The target was a DUF5753 domain-containing protein from an unclassified Streptomyces.

Target sequence: MNSKPFLGLAPLEADAVSVQEYAVSAVPYLLQTRAYAEEQLRTARPHSIKQLSAQVAARLKRQDRLTGPNPVHYRALIDEAVLRRKARDPQTWTAQLEHLITTAQQPDVSLHVVPFGTGPHHIRSCLELIFFQDGHVVAYTQSSWSGHLVEEPEDVEPLRLAYDLLRDNALTPTQSVTFLRAALEEHTVMERLTAR

Starting nanobody, numbered sequentially along the chain: QVQLVETGGGLVQAGGSLRLSCVASGGTLPIDAMGWFRQAPGKERDFVAGIYVDDGRTYYQDSVKGRFTISRDNAKNTVYLQMNSLKPEDTAVYYCKAIVRGGGRGGRTEDVWGRGTLVTVSS

Co-folded model of the target and the binder:
Amino acid sequence: MNSKPFLGLAPLEADAVSVQEYAVSAVPYLLQTRAYAEEQLRTARPHSIKQLSAQVAARLKRQDRLTGPNPVHYRALIDEAVLRRKARDPQTWTAQLEHLITTAQQPDVSLHVVPFGTGPHHIRSCLELIFFQDGHVVAYTQSSWSGHLVEEPEDVEPLRLAYDLLRDNALTPTQSVTFLRAALEEHTVMERLTAR
Amino acid sequence: QVQLVETGGGLVQAGGSLRLSCVASGGTLPIDAMGWFRQAPGKERDFVAGIYVDDGRTYYQDSVKGRFTISRDNAKNTVYLQMNSLKPEDTAVYYCKAIVRGGGRGGRTEDVWGRGTLVTVSS
């Protein structure tokens, strides 16, 4: 691919017609509440309160693609592990689960839970596929310390296939809302049980 | 209305064991979870252990992990707290708590508390 610097996912997402994402470690960035994003970003130990606020704002700004006049078609595969690794603040987690349930019912959003019972699969990290109007597709893979933009069709195609196979084994959107409501109910009961 | 009655408290020497029982009666609404709290003299009431009725998942305060075991007898609507390797700092009034579905105003979930049972651990 060309030697142009990677300027972040937001410019690519701005021009996308469709985005498909698999999340394994945390709630997808496009679906995070402010409080959840802030809690997660604090773990990276930002240099200052100003840096933290800027990082939170930048993450939330990416979400404009879901709510603008021409919303992107968004599909998220959310691993059950994400739903079991709760936010530390119980009210933050309640709000995050409620937001997922609400967003899953938007017409341009398809949300699928990948339950533990589906067994092993090939996708070992977070993956984002970005589809453009002219038909080309790029992929972005991210570990804790680095991200890789994949633009060559011969390298993107195996990732598209792996994503499609994972989606085929995920819960349907309707089943996923039921799963999320059960997770919210369980969380609420435990919070009441442990409350003084 | 669901009522909770704790039994099994008493005086025990450090290193000893006690088993507390809590019987839920007087209601037909589902109980979602049950647990134990304790209140030492001059302290706030603190969570000790809980059990989720649906799948039997258990939760413990860190200071009692490995020493206390919560369990439930579904047939008797009873929850137990087996307390082993007791220490003087375990001395407290132990309260049973239940989360009852649909027991509150407007059909909301309701917290129900027992009256408590005293556990004294002597050195």

All structures and changes in binding described here were computed, and none was measured.

The first mutant carried D54S in the binder's CDR2. What Asp54 touched was unknown, because the starting design could not be placed reliably on the target. With D54S, the predictions suggested, the binder might well bind far more avidly, and this mutant became the parent. Ser54 made no consistent contact with the target, so the contacts did not explain the gain. Removing a negative charge may have helped the loop approach an acidic stretch of the target.

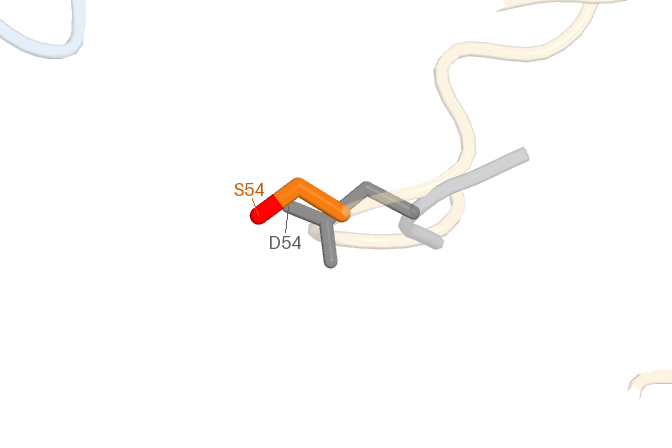
D54S, with no target residue near enough to draw; close-ups show the old side chain in gray, the new one in orange and target residues in blue. Only one of the repeated predictions is pictured each time, with dashes for its possible hydrogen bonds; the text goes by what most predictions agree on, which may be fewer bonds.

Next came L29F/T109Y. Leu29 in CDR1 had no lasting contact, while Thr109 in CDR3 rested against the target's Arg192 and made a backbone hydrogen bond to it. The predicted effect on binding was positive, and both replacements were carried forward. Phe29 also stayed clear of the target, whereas Tyr109 kept the Arg192 contacts and reached the target's Val189. Covering that nonpolar side chain was a plausible benefit, but neither replacement was tested alone.

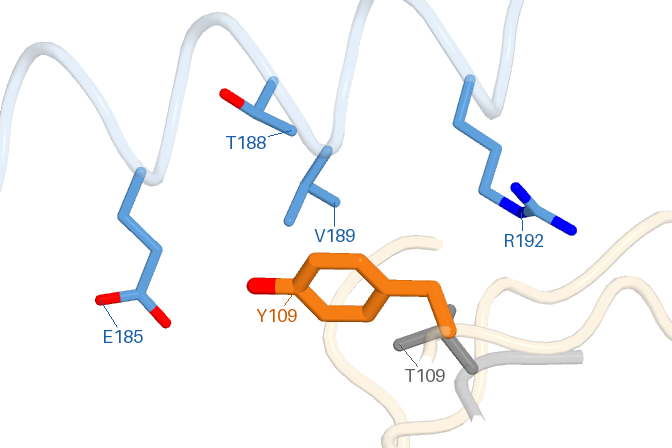
T109Y beside the target's Glu185, Thr188, Val189 and Arg192.

D111N changed a CDR3 aspartate that lay against the target's Arg192 and formed a salt bridge with it. The mutant was probably indistinguishable from the parent in predicted binding and was not kept. Asn111 still lay against the arginine and now hydrogen-bonded to it. A neutral polar partner apparently served about as well as a charged one.

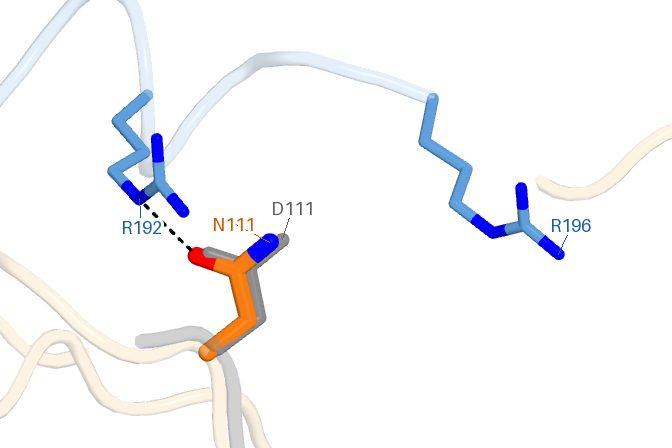
D111N with the target's Arg192 and Arg196.

K97V replaced a CDR3 lysine that touched the target's Leu193 and hydrogen-bonded to the backbone of Arg192, Leu193 and Ala195. With this replacement, binding was expected to weaken greatly, so the parent stayed. Val97 still touched Leu193, but the hydrogen bonds were gone. The binder's Ala33 also lost Leu193, and its Phe37 lost Thr194 and Ala195. Backbone carbonyls at the end of a helix lack their usual partners, and the lysine's amine probably capped them, holding the target's tail in place as valine could not.

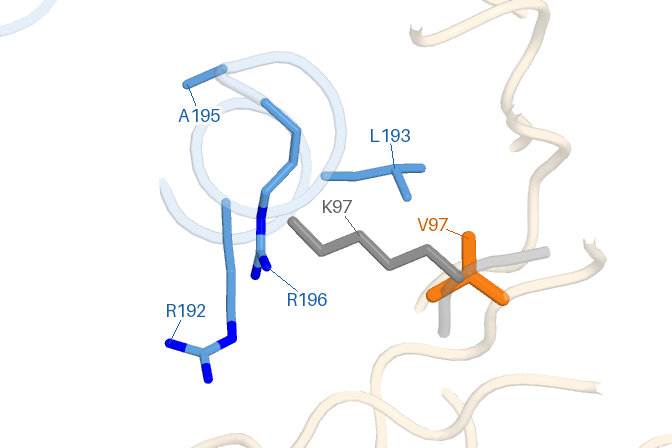
K97V with the target's Arg192, Leu193, Ala195 and Arg196.

Y109L returned to the CDR3 tyrosine that contacted the target's Val189 and Arg192. This mutant was predicted to bind about the same, and Tyr109 was retained. Leu109 reproduced both side-chain contacts and the backbone hydrogen bond to Arg192. The position seemed to accept nonpolar bulk without needing a ring or a hydroxyl.

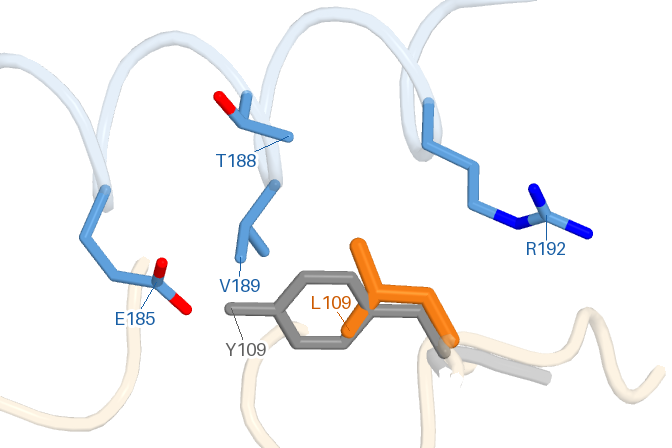
Y109L beside the target's Glu185, Thr188, Val189 and Arg192.

G50A added a methyl group in CDR2, where Gly50 only grazed the target's Met190 and Leu193. In terms of predicted binding, this was a long step backward from the parent, and it was discarded. The mutant had no reliable placement, so its contacts could not be read. Glycine may have left room that the target's side chains needed, or allowed a backbone shape that alanine disfavored.

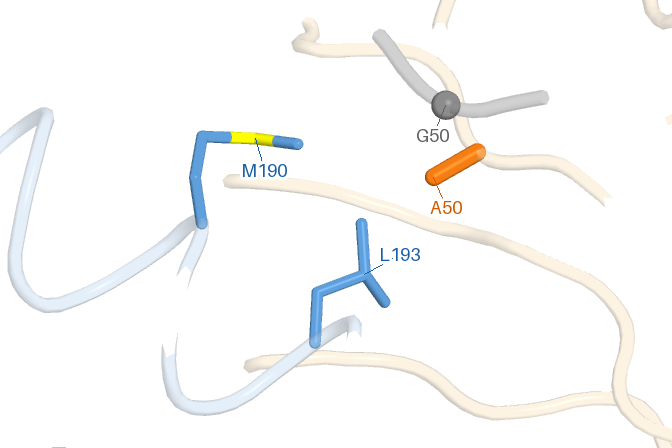
G50A with the target's Met190 and Leu193.

D55N altered a CDR2 aspartate whose negative charge sat close to that of the target's Glu186. With D55N, the binder was expected to hold the target more avidly, and the mutant became the new parent. Asn55 hydrogen-bonded to Glu186. An amide is nearly the size of a carboxylate but can donate hydrogen bonds, so the replacement likely turned a repulsion into an attraction with little disturbance.

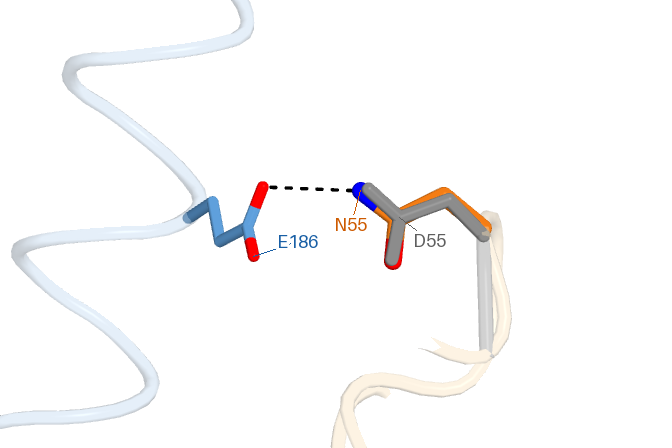
D55N next to the target's Glu186.

R57E/I99L changed two loops at once. Arg57 in CDR2 leaned on the target's Glu186 and formed a salt bridge with it, although it was also near the like-charged Arg84. Ile99 in CDR3 nestled against the target's Val189, Arg192 and Leu193. The computed effect on binding was negative, and neither replacement was kept. Glu57 still touched Glu186 without the salt bridge, and Leu99 kept the isoleucine's partners. Elsewhere, the binder's Asp32 lost Val189 and its Phe37 lost Arg196. Putting an acid beside Glu186 was the more obvious suspect, but the altered shape at position 99 could also have contributed.

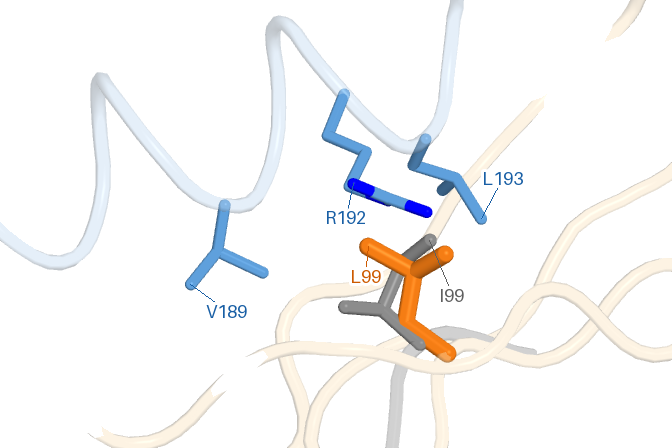
I99L with the target's Val189, Arg192 and Leu193.

Y52K replaced a CDR2 tyrosine that lay across the target's Glu186, Val189 and Met190. Predicted binding was probably looser than the parent's, and Tyr52 stayed. Lys52 reached the same residues and even added a salt bridge to the target's Glu185. The new charge pair apparently failed to repay the loss of a broad, rigid ring, which can cover nonpolar surface better than a thin, flexible chain.

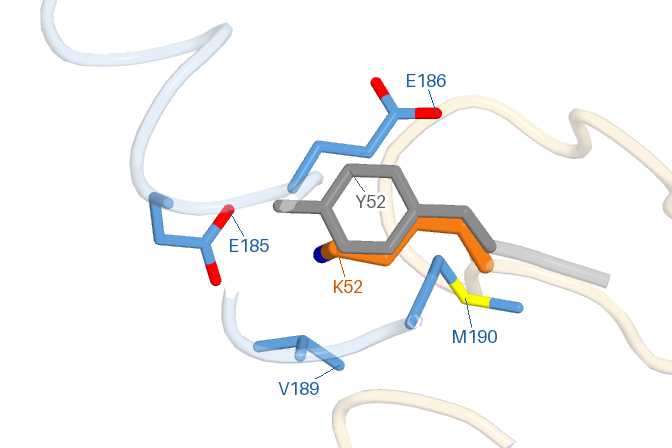
Y52K with the target's Glu185, Glu186, Val189 and Met190.

Y52M/E110D changed that same tyrosine along with CDR3's Glu110, which only brushed the target's Arg192. When both were applied, binding was expected to weaken, and the parent was retained. Met52 touched Glu186, Val189 and Met190 as the tyrosine had, and Asp110 remained marginal, so the contacts alone gave no explanation. The result fitted a preference for a ring at position 52, as the lysine had suggested, although E110D was not tested separately.

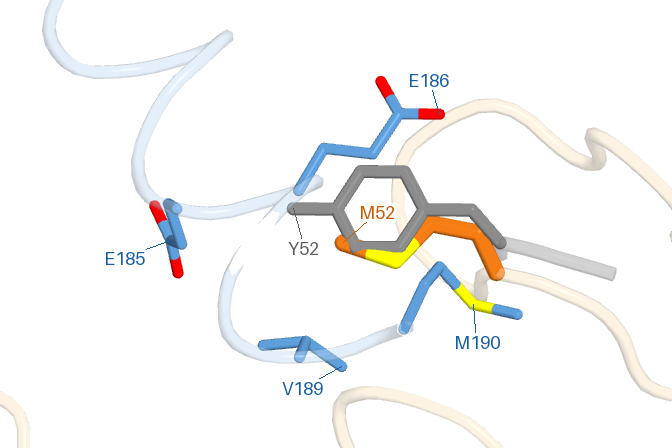
Y52M with the target's Glu185, Glu186, Val189 and Met190.

N55D/I99T changed the asparagine that hydrogen-bonded to the target's Glu186 and the isoleucine that contacted Val189, Arg192 and Leu193. This mutant was predicted to bind worse and was set aside. Asp55 again put like charges together, while Thr99 retained only Arg192, and the binder's Arg57 came to rest against the target's Arg84. The earlier single replacement had already favored asparagine at position 55. The smaller, more polar threonine probably added a cost by uncovering Val189 and Leu193, but its share was unknown.

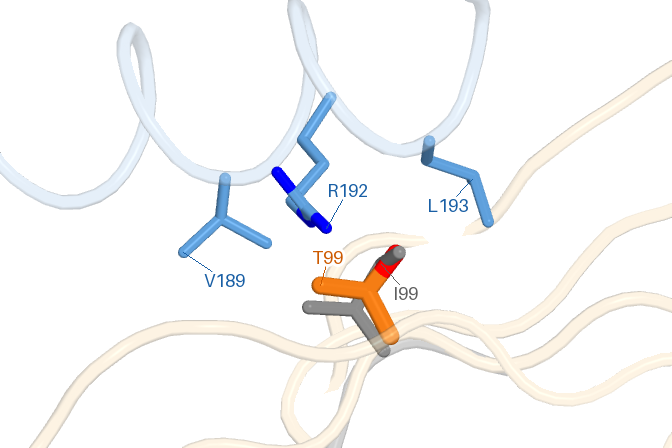
I99T with the target's Val189, Arg192 and Leu193.

E110G removed the CDR3 side chain at a position that just skimmed the target's Arg192. In terms of predicted binding, it was neither a gain nor a loss, and the parent stood. Gly110 made similarly slight contact. The glutamate therefore seemed to contribute little, which pointed toward Y52M as the likelier cause of the earlier Y52M/E110D result.

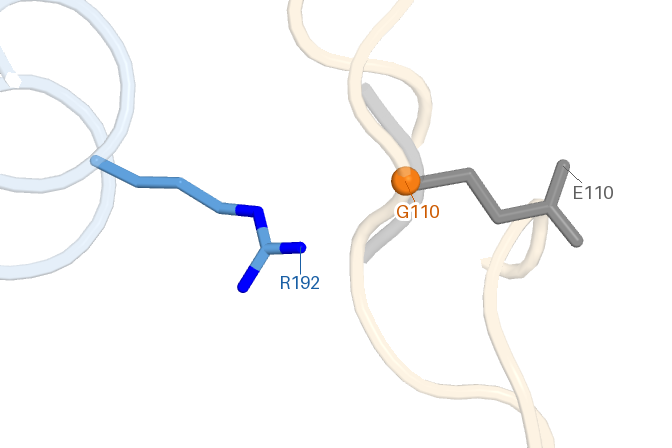
E110G near the target's Arg192.

A33V enlarged a CDR1 alanine that sat against the target's Leu193. With A33V, the predictions indicated, the binder might well bind far less avidly, so Ala33 was kept. Val33 touched Val189 as well as Leu193, while the binder's Phe47 gained Leu193 and its Arg57 gained Arg84. However, the binder's Asp32 and Tyr52 both lost Val189, and its Tyr59 lost a hydrogen bond to Glu186. The branched side chain probably wedged the helix out of position, so that new contacts came at the expense of better ones.

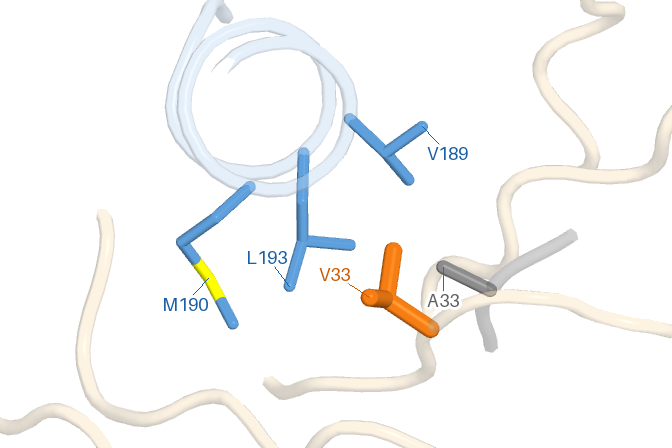
A33V with the target's Val189, Met190 and Leu193.

D111Q revisited the aspartate that touched and salt-bridged the target's Arg192. The predicted effect on binding was neutral, and the replacement was not adopted. Gln111 had only glancing contact with the arginine, and the binder's Tyr109 lost its backbone hydrogen bond to it. Together with D111N, this suggested that the salt bridge was dispensable, perhaps because water competes well for exposed charges.

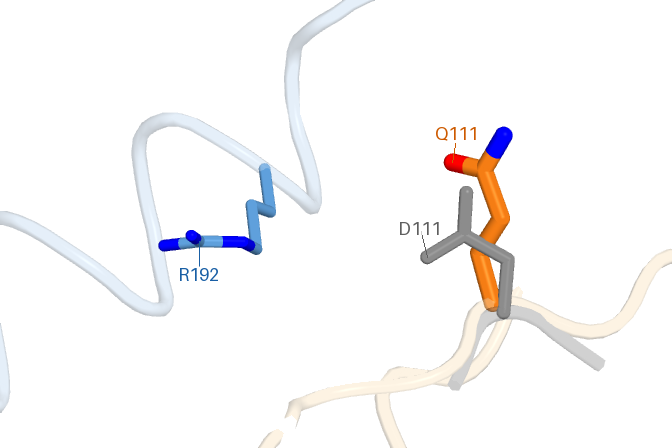
D111Q near the target's Arg192.

A33L/Y59W enlarged both the alanine against the target's Leu193 and CDR2's Tyr59, which hydrogen-bonded to Glu186 and rested on Met190. Predicted binding was probably far looser than the parent's, and the mutant was dropped. No dependable arrangement of the complex emerged. Crowding at position 33 would have agreed with the valine result, but tryptophan also added bulk and removed the tyrosine's hydroxyl, so either replacement could have been responsible.

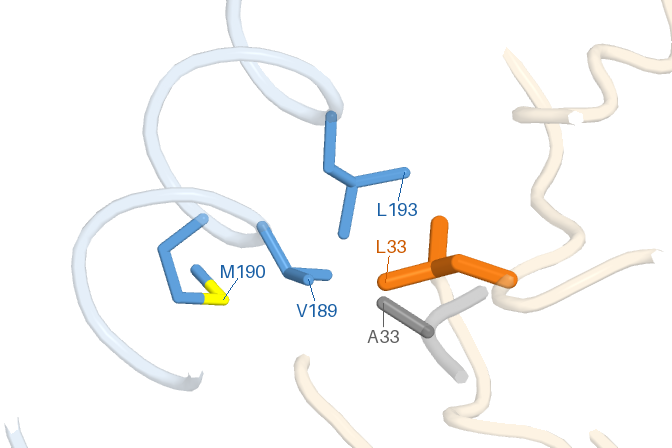
A33L with the target's Val189, Met190 and Leu193.

The best design overall carried L29F/D54S/D55N/T109Y. It was predicted to bind far better than the starting nanobody, and its interface was modelled with confidence.

Final sequence: QVQLVETGGGLVQAGGSLRLSCVASGGTFPIDAMGWFRQAPGKERDFVAGIYVSNGRTYYQDSVKGRFTISRDNAKNTVYLQMNSLKPEDTAVYYCKAIVRGGGRGGRYEDVWGRGTLVTVSS

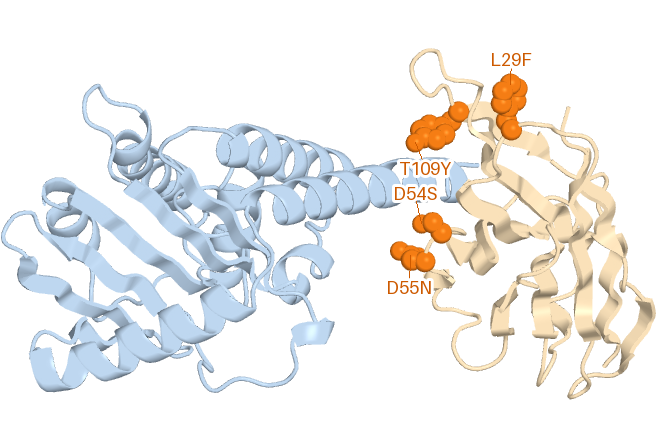
The whole final complex, with the target in pale blue, the binder in pale orange and side chains that differ from the start as orange spheres.

The predictions favored a binder that cradled the target's last helix and tail, from Glu185 to Arg196. Around the target's nonpolar Val189, Met190 and Leu193, they favored an aromatic ring at binder position 52, a sizeable nonpolar residue at 109 and, less certainly, isoleucine at 99, with small Ala33 and Gly50 leaving room. Lys97 appeared essential for hydrogen bonding to the backbone at the helix end.

The target's acidic patch suited hydrogen-bond donors and positive charges: the binder's Asn55, Arg57 and Tyr59 met Glu186, and Arg101 met Glu185. In the framework, Phe37 and Phe47 supported the end of the target chain, while Glu44, Arg45 and Asp46 held Arg196, although these residues and Arg101 were never varied. Positions 110 and 111 tolerated the loss of their charges. The predictions argued against acids at 54 or near Glu186, added bulk at 33 or 50, and giving up Tyr52's ring or Lys97's amine.